Mutating a nanobody against a bacterial LysR family protein

The target was a bacterial regulatory helix-turn-helix protein of the LysR family, from Pseudomonadota.

Target sequence: MADSADIRFLLVIQDSGSLTAASRKLGLSPSAVTQRLQQLEKKLATRLVDRTARTLRFTEEGQLLCRRGADLIQQFDALFEHVRHRRGRLTHVLA

Starting nanobody, numbered sequentially along the chain: QVQLQESGGGLVQPGGSLRLSCAASGTGSDLFYMGWYRQAPGKERELVASIIGSWNTYYAESVEGRFTISRDNVKNTLYLQMNSLKPEDTAMYYCRDKETGSWGQGTQVTVSS

Co-folded model of the target and the binder:
């Protein structure tokens, strides 16, 4: 099952502009990045990146996942920012 | 280590505009997931805006439509364009690299008549 780490992985590839640049940022070999991308595509039963293009190109499904996935990451993190503030308030009240 | 330096704060009248900058330097600074936070006197630090990549943005409701976050990968700089400023926007503004957790030193914005 795909998860938020898979989304973040894909977003790093998109922002890096190449699998080689992404591999350096992720601390993985280029072959490990390719394997992980293939595993994600298998989990989703769809192609996310077009490997036949001269430059890195995302499929329509890959672009959708990046856009909607980034939205989810931001909303998730915003929620946790609110929880942290409330925990600090509770600690202060109990003192 | 990522080092962040904010600038562009100052004193401005209500309705005015300011553009904040956050210059990133050091190892591993790529501005992938960045945010602007603010802290008013006596209040907790709050998220104002954040950006993933070049285009995916999030804004707090209180600033939506007035503030714009952006980044420039060539200059390795994050921006916050603040328009239609209100006295309630008075705060210390901080840049944060949300991947590393690093904070800048802050720049003061004061909106007063």
């Amino acid at each position: 099952m795909a998860d938020s780490a898979d989304i973040r992985f894909l977003l790093v590839i998109q922002d890096s502009g190449s699998l080689t640049a992404a591999s350096r940022k992720l601390g993985l070999s280029p072959s490990a990045v390719t394997q992980r991308l293939q595993q994600l595509e298998k989990k989703l039963a769809t192609r996310l990146v077009d490997r036949t293009a001269r430059t890195l190109r995302f499929t329509e499904e890959g672009q959708l996942l990046c856009r909607r996935g980034a939205d989810l990451i931001q909303q998730f993190d915003a929620l946790f920012e609110h929880v942290r503030h409330r925990r600090g308030r509770l600690t202060h009240v109990l003192a | 280590q990522v080092q962040l330096q904010e600038s562009g704060g100052g004193l401005v009248q209500p309705g005015g505009s300011l553009r904040l900058s956050c210059a990133a330097s050091g190892t591993g600074s790529d501005l992938f997931y960045m945010g602007w936070y603010r802290q008013a006197p006596g209040k907790e630090r709050e998220l104002v805006a954040s950006i993933i990549g070049s285009w995916n943005t999030y804004y707090a409701e209180s600033v939506e439509g007035r503030f714009t976050i952006s980044r420039d990968n060539v200059k390795n700089t994050l921006y916050l364009q603040m328009n239609s400023l209100k006295p309630e926007d008075t705060a210390m503004y901080y840049c944060r690299d949300k991947e590393t957790g690093s904070w800048g030193q802050g720049t003061q914005v004061t909106v007063s008549s």

Every structure and effect on binding described here was predicted by computer, not measured.

Round 1 put lysine in place of Phe32, histidine in place of Tyr33 and arginine in place of Ile51 in the starting nanobody, the first template. The set was predicted to be very damaging and was dropped. In CDR1, Phe32 had rested on the target's Leu11, Val12 and Asp15, while Tyr33 had lain against the target's Ile73 and hydrogen-bonded to its Asp77. The variant could not be placed reliably, so lost aromatic packing is only a possible cause.

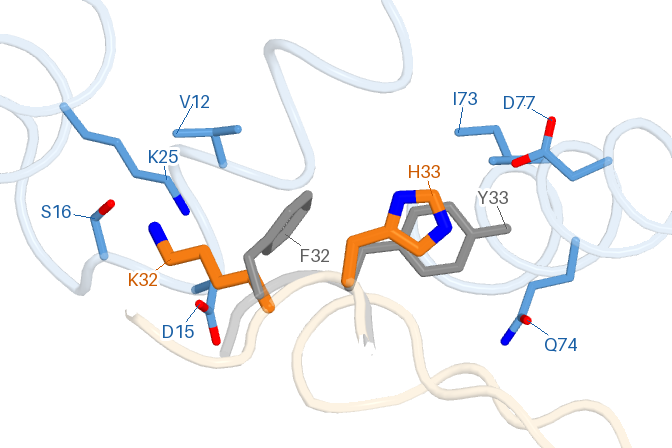
Lysine in place of Phe32 and histidine in place of Tyr33, overlaid on the template's pose near the target's Val12, Asp15, Ile73 and Asp77, with old side chains gray, new ones orange and target residues blue. Throughout, dashed lines are the polar contacts of just the one model drawn; the discussion ignores those that don't recur across predictions.

Round 2 tried tyrosine in place of Asp30 in CDR1, and the modelled interaction got stronger. The aspartate had formed a salt bridge with the target's Lys25. Tyrosine still lay against that lysine, but also reached the target's Val12 and Asp15, hydrogen-bonding to the latter. A broad ring with a polar tip apparently suited this mixed surface better than a negative charge. This variant became the template.

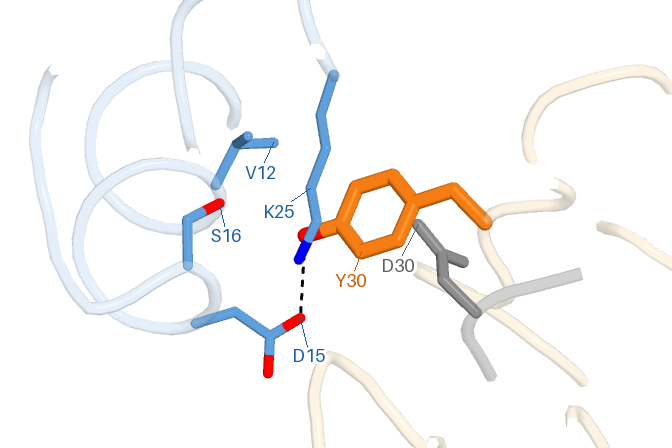
Tyrosine in place of Asp30, with the target's Val12, Asp15 and Lys25.

In round 3, alanine in place of Ser50 in CDR2 was predicted to be tolerated, with no real gain, so the template stayed. The serine's hydrogen bond to the target's Gln74 disappeared and the nanobody shifted. New hydrogen bonds, including those from its Ser54 to the target's Asp15, may have compensated.

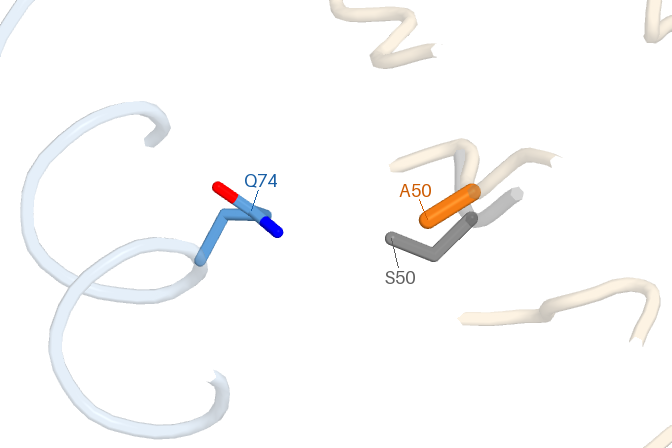
Alanine in place of Ser50, with the target's Gln74.

Round 4 combined aspartate in place of Tyr30, isoleucine in place of Leu31 and tyrosine in place of Lys98. Predicted to bind much more weakly, the variant was discarded. Asp30 only grazed the target's Lys25, and neither residue at position 31 engaged the target steadily. In CDR3, Tyr98 traded a salt bridge with the target's Glu81 for packing on its Asp77. The pose also moved, and no single mutation could be blamed.

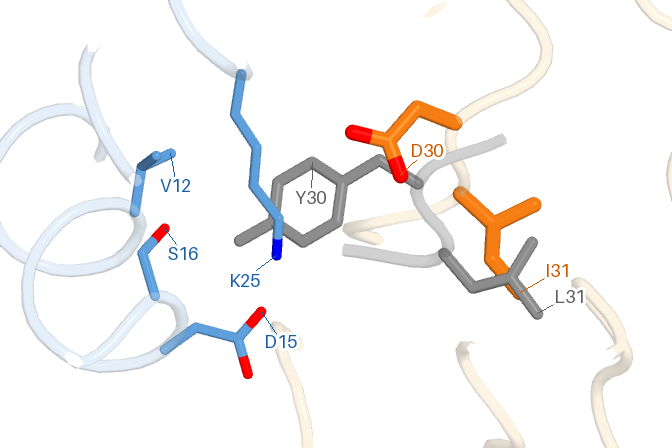
Aspartate in place of Tyr30 and isoleucine in place of Leu31, with the target's Val12, Asp15 and Lys25.

Round 5 introduced tryptophan in place of Tyr30, tyrosine in place of Ser50 and serine in place of Thr57. The modelled interaction became far weaker, and the template was retained. Larger rings might have crowded the sites where Tyr30 and Ser50 had bonded to the target's Asp15 and Gln74, respectively, but no trustworthy pose emerged to show it.

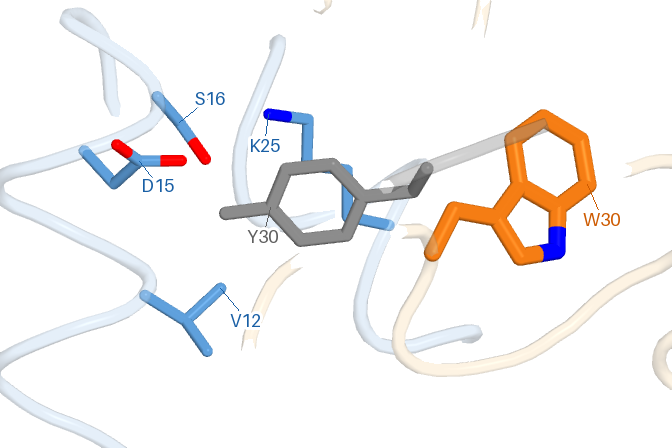
Tryptophan in place of Tyr30, with the target's Val12, Asp15 and Lys25.

Round 6 altered CDR2 with glycine in place of Asn56, valine in place of Thr57 and lysine in place of Tyr58. Predicted binding hardly changed, and none was adopted. Glycine gave up the asparagine's hydrogen bonds to the target's Asp71 and Gln74, and position 57 remained peripheral. Lys58 kept the packing on the target's Gln74 but not on its Ala78. Neither Asn56 nor Tyr58 seemed indispensable.

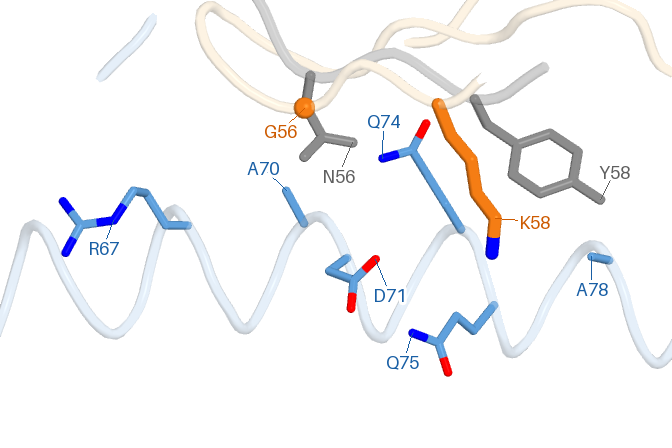
Glycine in place of Asn56 and lysine in place of Tyr58, with the target's Ala70, Asp71, Gln74 and Ala78.

Round 7 brought phenylalanine in place of Tyr30, leucine in place of Ile52 and asparagine in place of Tyr58, which together were predicted to be severely damaging. Lacking the hydroxyl, Phe30 made no bond to the target's Asp15 and packed only against its Lys25. Leu52 in CDR2 kept the isoleucine's contacts and added the target's Leu11, while Asn58 merely brushed the target's Gln74. The losses at positions 30 and 58 may both have mattered. The template stood.

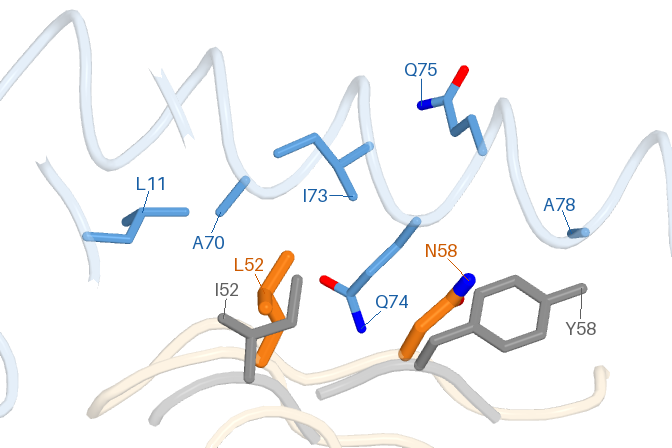
Leucine in place of Ile52 and asparagine in place of Tyr58, with the target's Leu11, Ala70, Ile73, Gln74 and Ala78.

Round 8 tested leucine in place of Phe32, glutamine in place of Tyr33 and alanine in place of Ser50. This variant was predicted to bind far more weakly and was set aside. Leu32 still met the target's Leu11 and Val12, but Gln33 lost the tyrosine's hold on the target's Ile73 and Asp77, and the pose shifted. Since Ala50 alone had been tolerated, suspicion fell on the loss of the CDR1 rings.

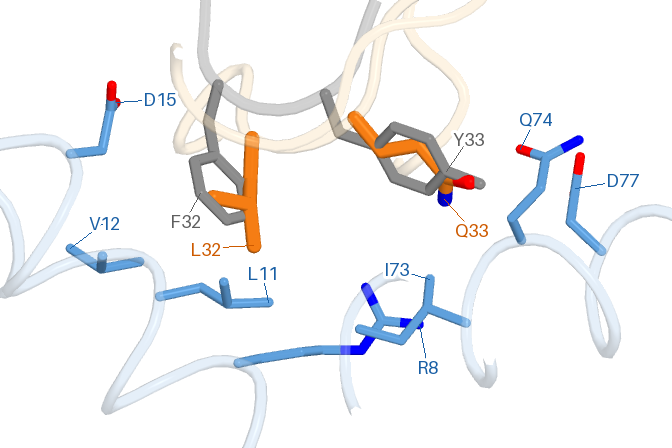
Leucine in place of Phe32 and glutamine in place of Tyr33, with the target's Leu11, Val12, Ile73 and Asp77.

Round 9 joined histidine in place of Asn56, lysine in place of Tyr58 and arginine in place of Lys98. The combination was predicted to be advantageous and became the template. His56 lost the asparagine's bond to the target's Asp71, but its ring reached the target's Leu11 and Cys66 and hydrogen-bonded to its Gln14. Lys58 now formed a salt bridge with the target's Asp71, and Arg98 preserved the one with the target's Glu81. Wider packing and matched charges plausibly worked together.

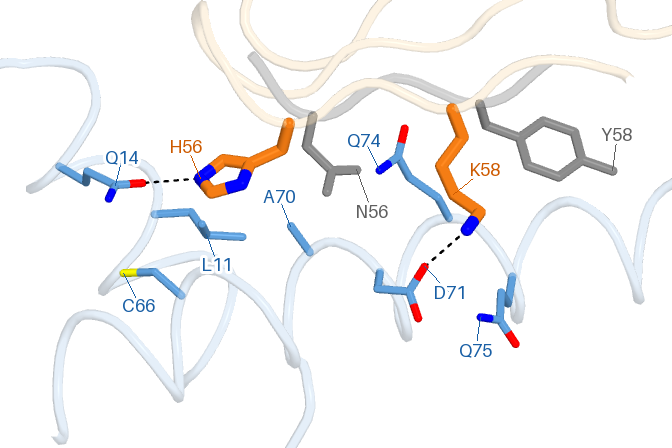
Histidine in place of Asn56 and lysine in place of Tyr58, with the target's Leu11, Gln14, Cys66, Asp71 and Gln74.

With leucine in place of His56 in round 10, the modelled interaction got weaker, so histidine stayed. Leucine packed against the target's Arg67 and Ala70, but lost the target's Leu11 and Cys66 and the hydrogen bonds to its Gln14 and Gln74. Hydrophobic bulk alone seemed a poor substitute for a polar ring.

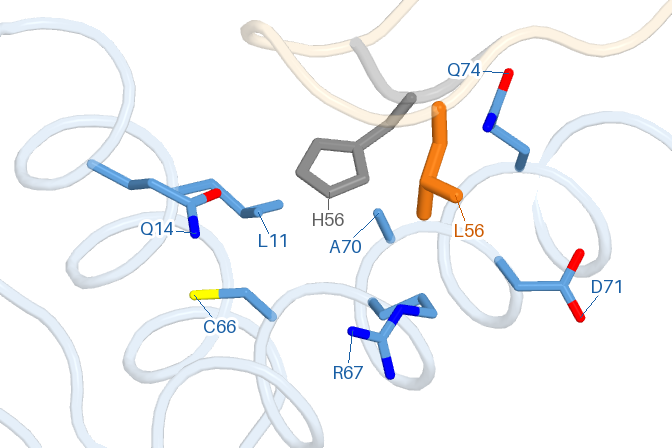
Leucine in place of His56, with the target's Leu11, Gln14, Cys66, Arg67 and Ala70.

Round 11 put leucine in place of Phe32, leucine in place of Ile51 and arginine in place of Thr57. Predicted binding fell sharply, and the variant was abandoned. Leu32 left the target's Leu11 and Val12 for its Asp15, while positions 51 and 57 lost their faint contact with the target's Gln74. The nanobody's Tyr30 also lost its hydrogen bond. Disturbed CDR1 packing was a likely contributor.

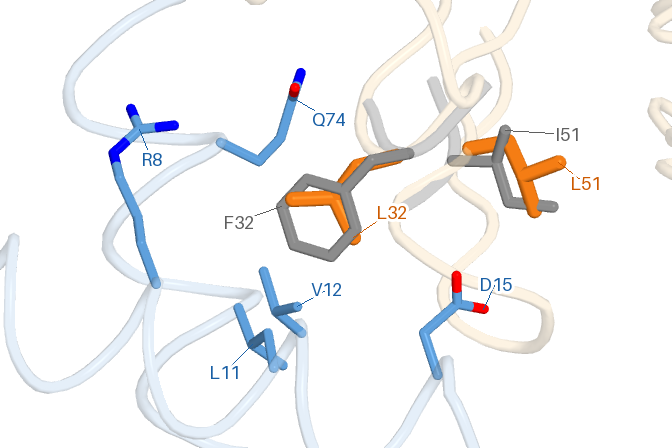
Leucine in place of Phe32 and leucine in place of Ile51, with the target's Leu11, Val12, Asp15 and Gln74.

In round 12, proline in place of Phe32 was predicted to be highly damaging and was not kept. Proline scarcely reached the target's Asp15 and no longer covered its Leu11 and Val12. Its small ring probably could not span this hydrophobic patch, and may also have constrained the loop.

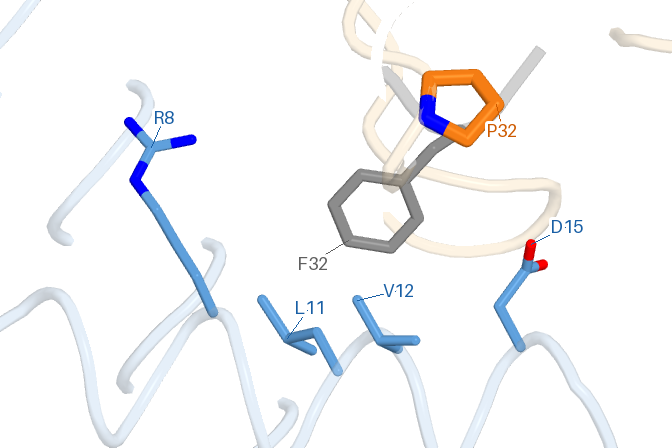
Proline in place of Phe32, with the target's Leu11, Val12 and Asp15.

Round 13 tried leucine in place of Phe32 by itself. The modelled interaction weakened greatly, and the template was unchanged. Leucine touched the target's Arg8, Leu11 and Val12, so its own contacts did not explain the drop. In the framework, however, Tyr37 lost its hold on the target's Glu81, and Arg71 lost its salt bridge with the target's Asp15. The flat phenyl ring may have helped seat the whole nanobody.

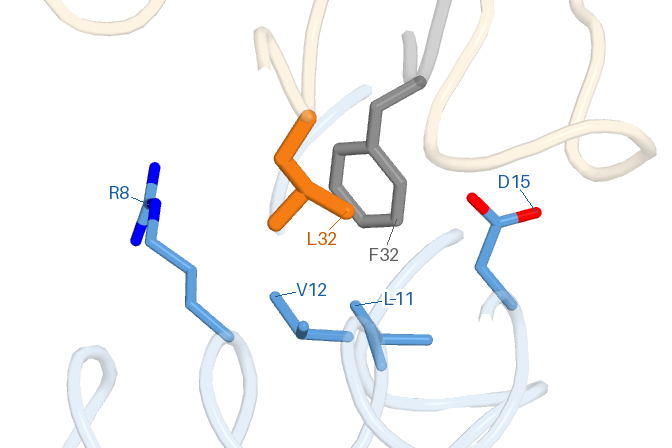
Leucine in place of Phe32, with the target's Arg8, Leu11 and Val12.

Round 14 combined alanine in place of Ser29, serine in place of Trp55 and tyrosine in place of His56. The variant was predicted to bind more tightly and took over as the template. Ala29 just grazed the target's Lys25, and position 55 had no lasting contact before or after. Tyr56 kept the histidine's contacts and added packing against the target's Gln14 and Arg67. The larger polar ring was the likeliest source of the gain, though it was not tested alone.

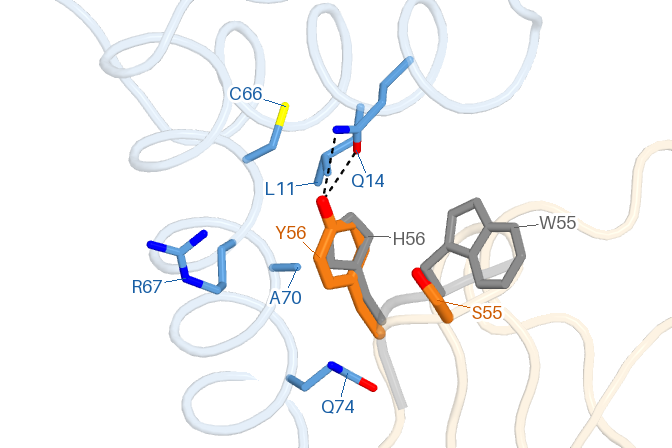
Tyrosine in place of His56 and serine in place of Trp55, with the target's Leu11, Gln14, Cys66, Arg67 and Ala70.

Round 15 put aspartate in place of Tyr33, which weakened the modelled interaction and was not carried forward. The tyrosine had covered the target's Ile73, Gln74 and Asp77, hydrogen-bonding to the last. Aspartate lost all of this and set a negative charge beside the target's Asp77, probably adding repulsion.

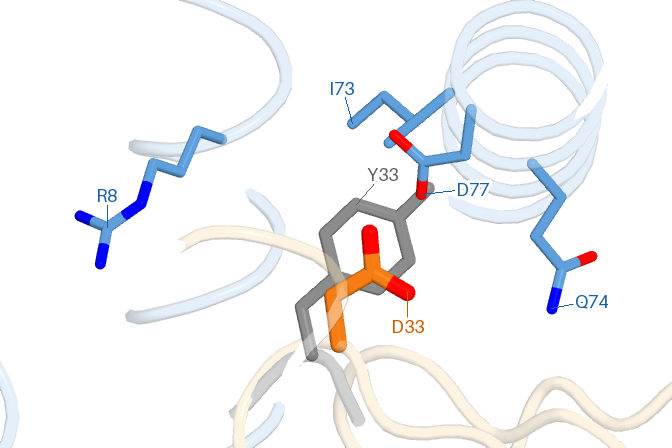
Aspartate in place of Tyr33, with the target's Ile73, Gln74 and Asp77.

Round 16 tested aspartate in place of Tyr33, leucine in place of Tyr56 and leucine in place of Arg98. The set was predicted to be very damaging, and the template remained. No dependable pose was found. Asp33 and Leu56 had each been unfavorable separately, and Leu98 could not form a salt bridge with the target's Glu81, so the losses may have accumulated.

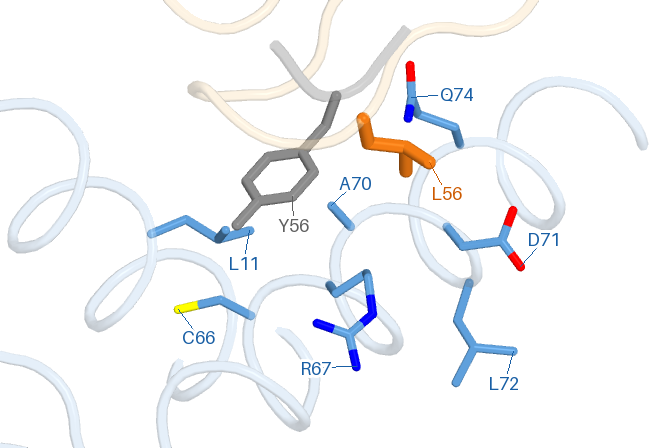
Leucine in place of Tyr56, overlaid on the template's pose near the target's Leu11, Cys66, Arg67 and Ala70.

Round 17 introduced threonine in place of Ser50, glycine in place of Ser54 and proline in place of Arg98. The variant was predicted to bind more weakly and was dropped. Thr50 preserved the hydrogen bond to the target's Gln74, and position 54 stayed marginal. Pro98 forfeited the salt bridge with the target's Glu81, to which the nanobody's Tyr37 also stopped bonding. This loosening was the most apparent cause.

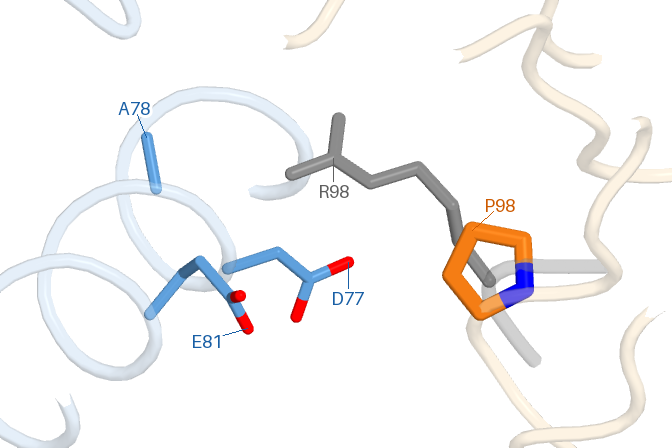
Proline in place of Arg98, with the target's Asp77, Ala78 and Glu81.

Round 18 brought serine in place of Tyr30, leucine in place of Phe32 and histidine in place of Ser50. The modelled interaction got much weaker, leaving the template as it was. Ser30 fell short of the target's Val12 and Asp15, and His50 leaned on the target's Gln74 without hydrogen-bonding. Leu32 again met the target's Leu11 and Val12, and again the nanobody's Tyr37 parted from the target's Glu81. Given round 13, Leu32 alone might have accounted for the fall.

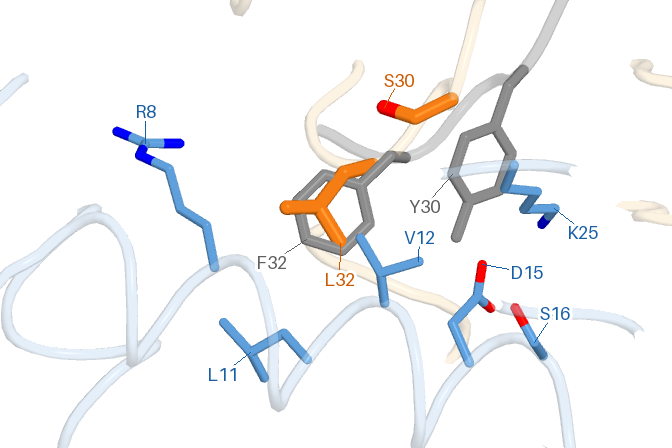
Leucine in place of Phe32 and serine in place of Tyr30, with the target's Leu11, Val12, Asp15 and Lys25.

In round 19, lysine in place of Tyr56 was predicted to be damaging and was not adopted. Lysine kept the backbone hydrogen bond to the target's Gln74 and lay against its Ala70 and Asp71, but lost the target's Leu11, Gln14, Cys66 and Arg67. A flexible chain apparently could not fill this site as the ring had.

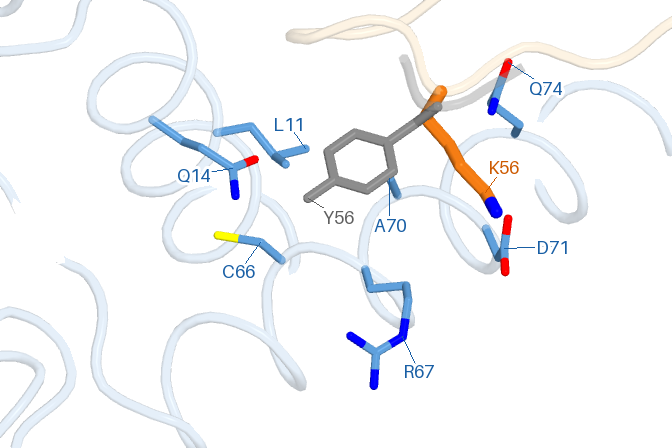
Lysine in place of Tyr56, with the target's Leu11, Gln14, Cys66, Ala70 and Asp71.

The best design was the template from round 14, carrying Ala29, Tyr30, Ser55, Tyr56, Lys58 and Arg98. Its interface was modelled with confidence, and it was predicted to bind far more tightly than the starting nanobody.

Final sequence: QVQLQESGGGLVQPGGSLRLSCAASGTGAYLFYMGWYRQAPGKERELVASIIGSSYTKYAESVEGRFTISRDNVKNTLYLQMNSLKPEDTAMYYCRDRETGSWGQGTQVTVSS

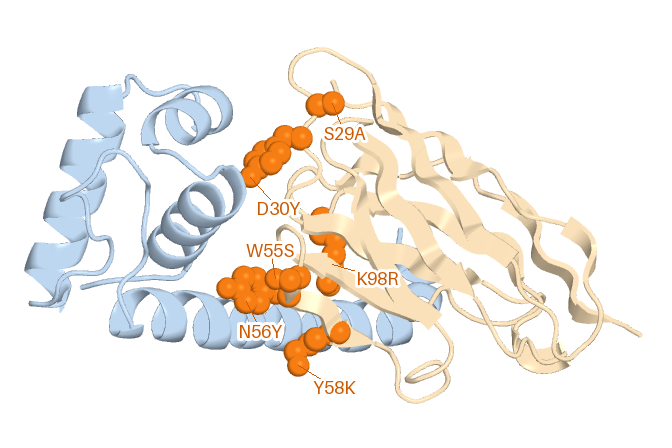
The final complex, with the target pale blue, the nanobody pale orange and the side chains that differ from the start as orange spheres.

Against this target, the predictions favored aromatic side chains at the nanobody's positions 30, 32, 33 and 56. Phenylalanine suited position 32, over the target's Leu11 and Val12. Tyrosine suited the others, where it could both pack and hydrogen-bond: Tyr30 to the target's Asp15, Tyr33 to its Asp77 and Tyr56 to its Gln14. Nearby, the nanobody's Ile52 covered the target's Ala70, Ile73 and Gln74, and a small residue sufficed at position 50.

Around these rings, the favored design matched charges. Its Lys58 paired with the target's Asp71, its Arg71 with the target's Asp15 and its Glu99 with the target's Arg8, while its Arg96 and Arg98 joined Tyr37 at the target's Glu81. The predictions argued against leucine or proline at position 32, aspartate at 33, leucine or lysine at 56 and, on the evidence of combined mutations only, giving up the positive charge at 98.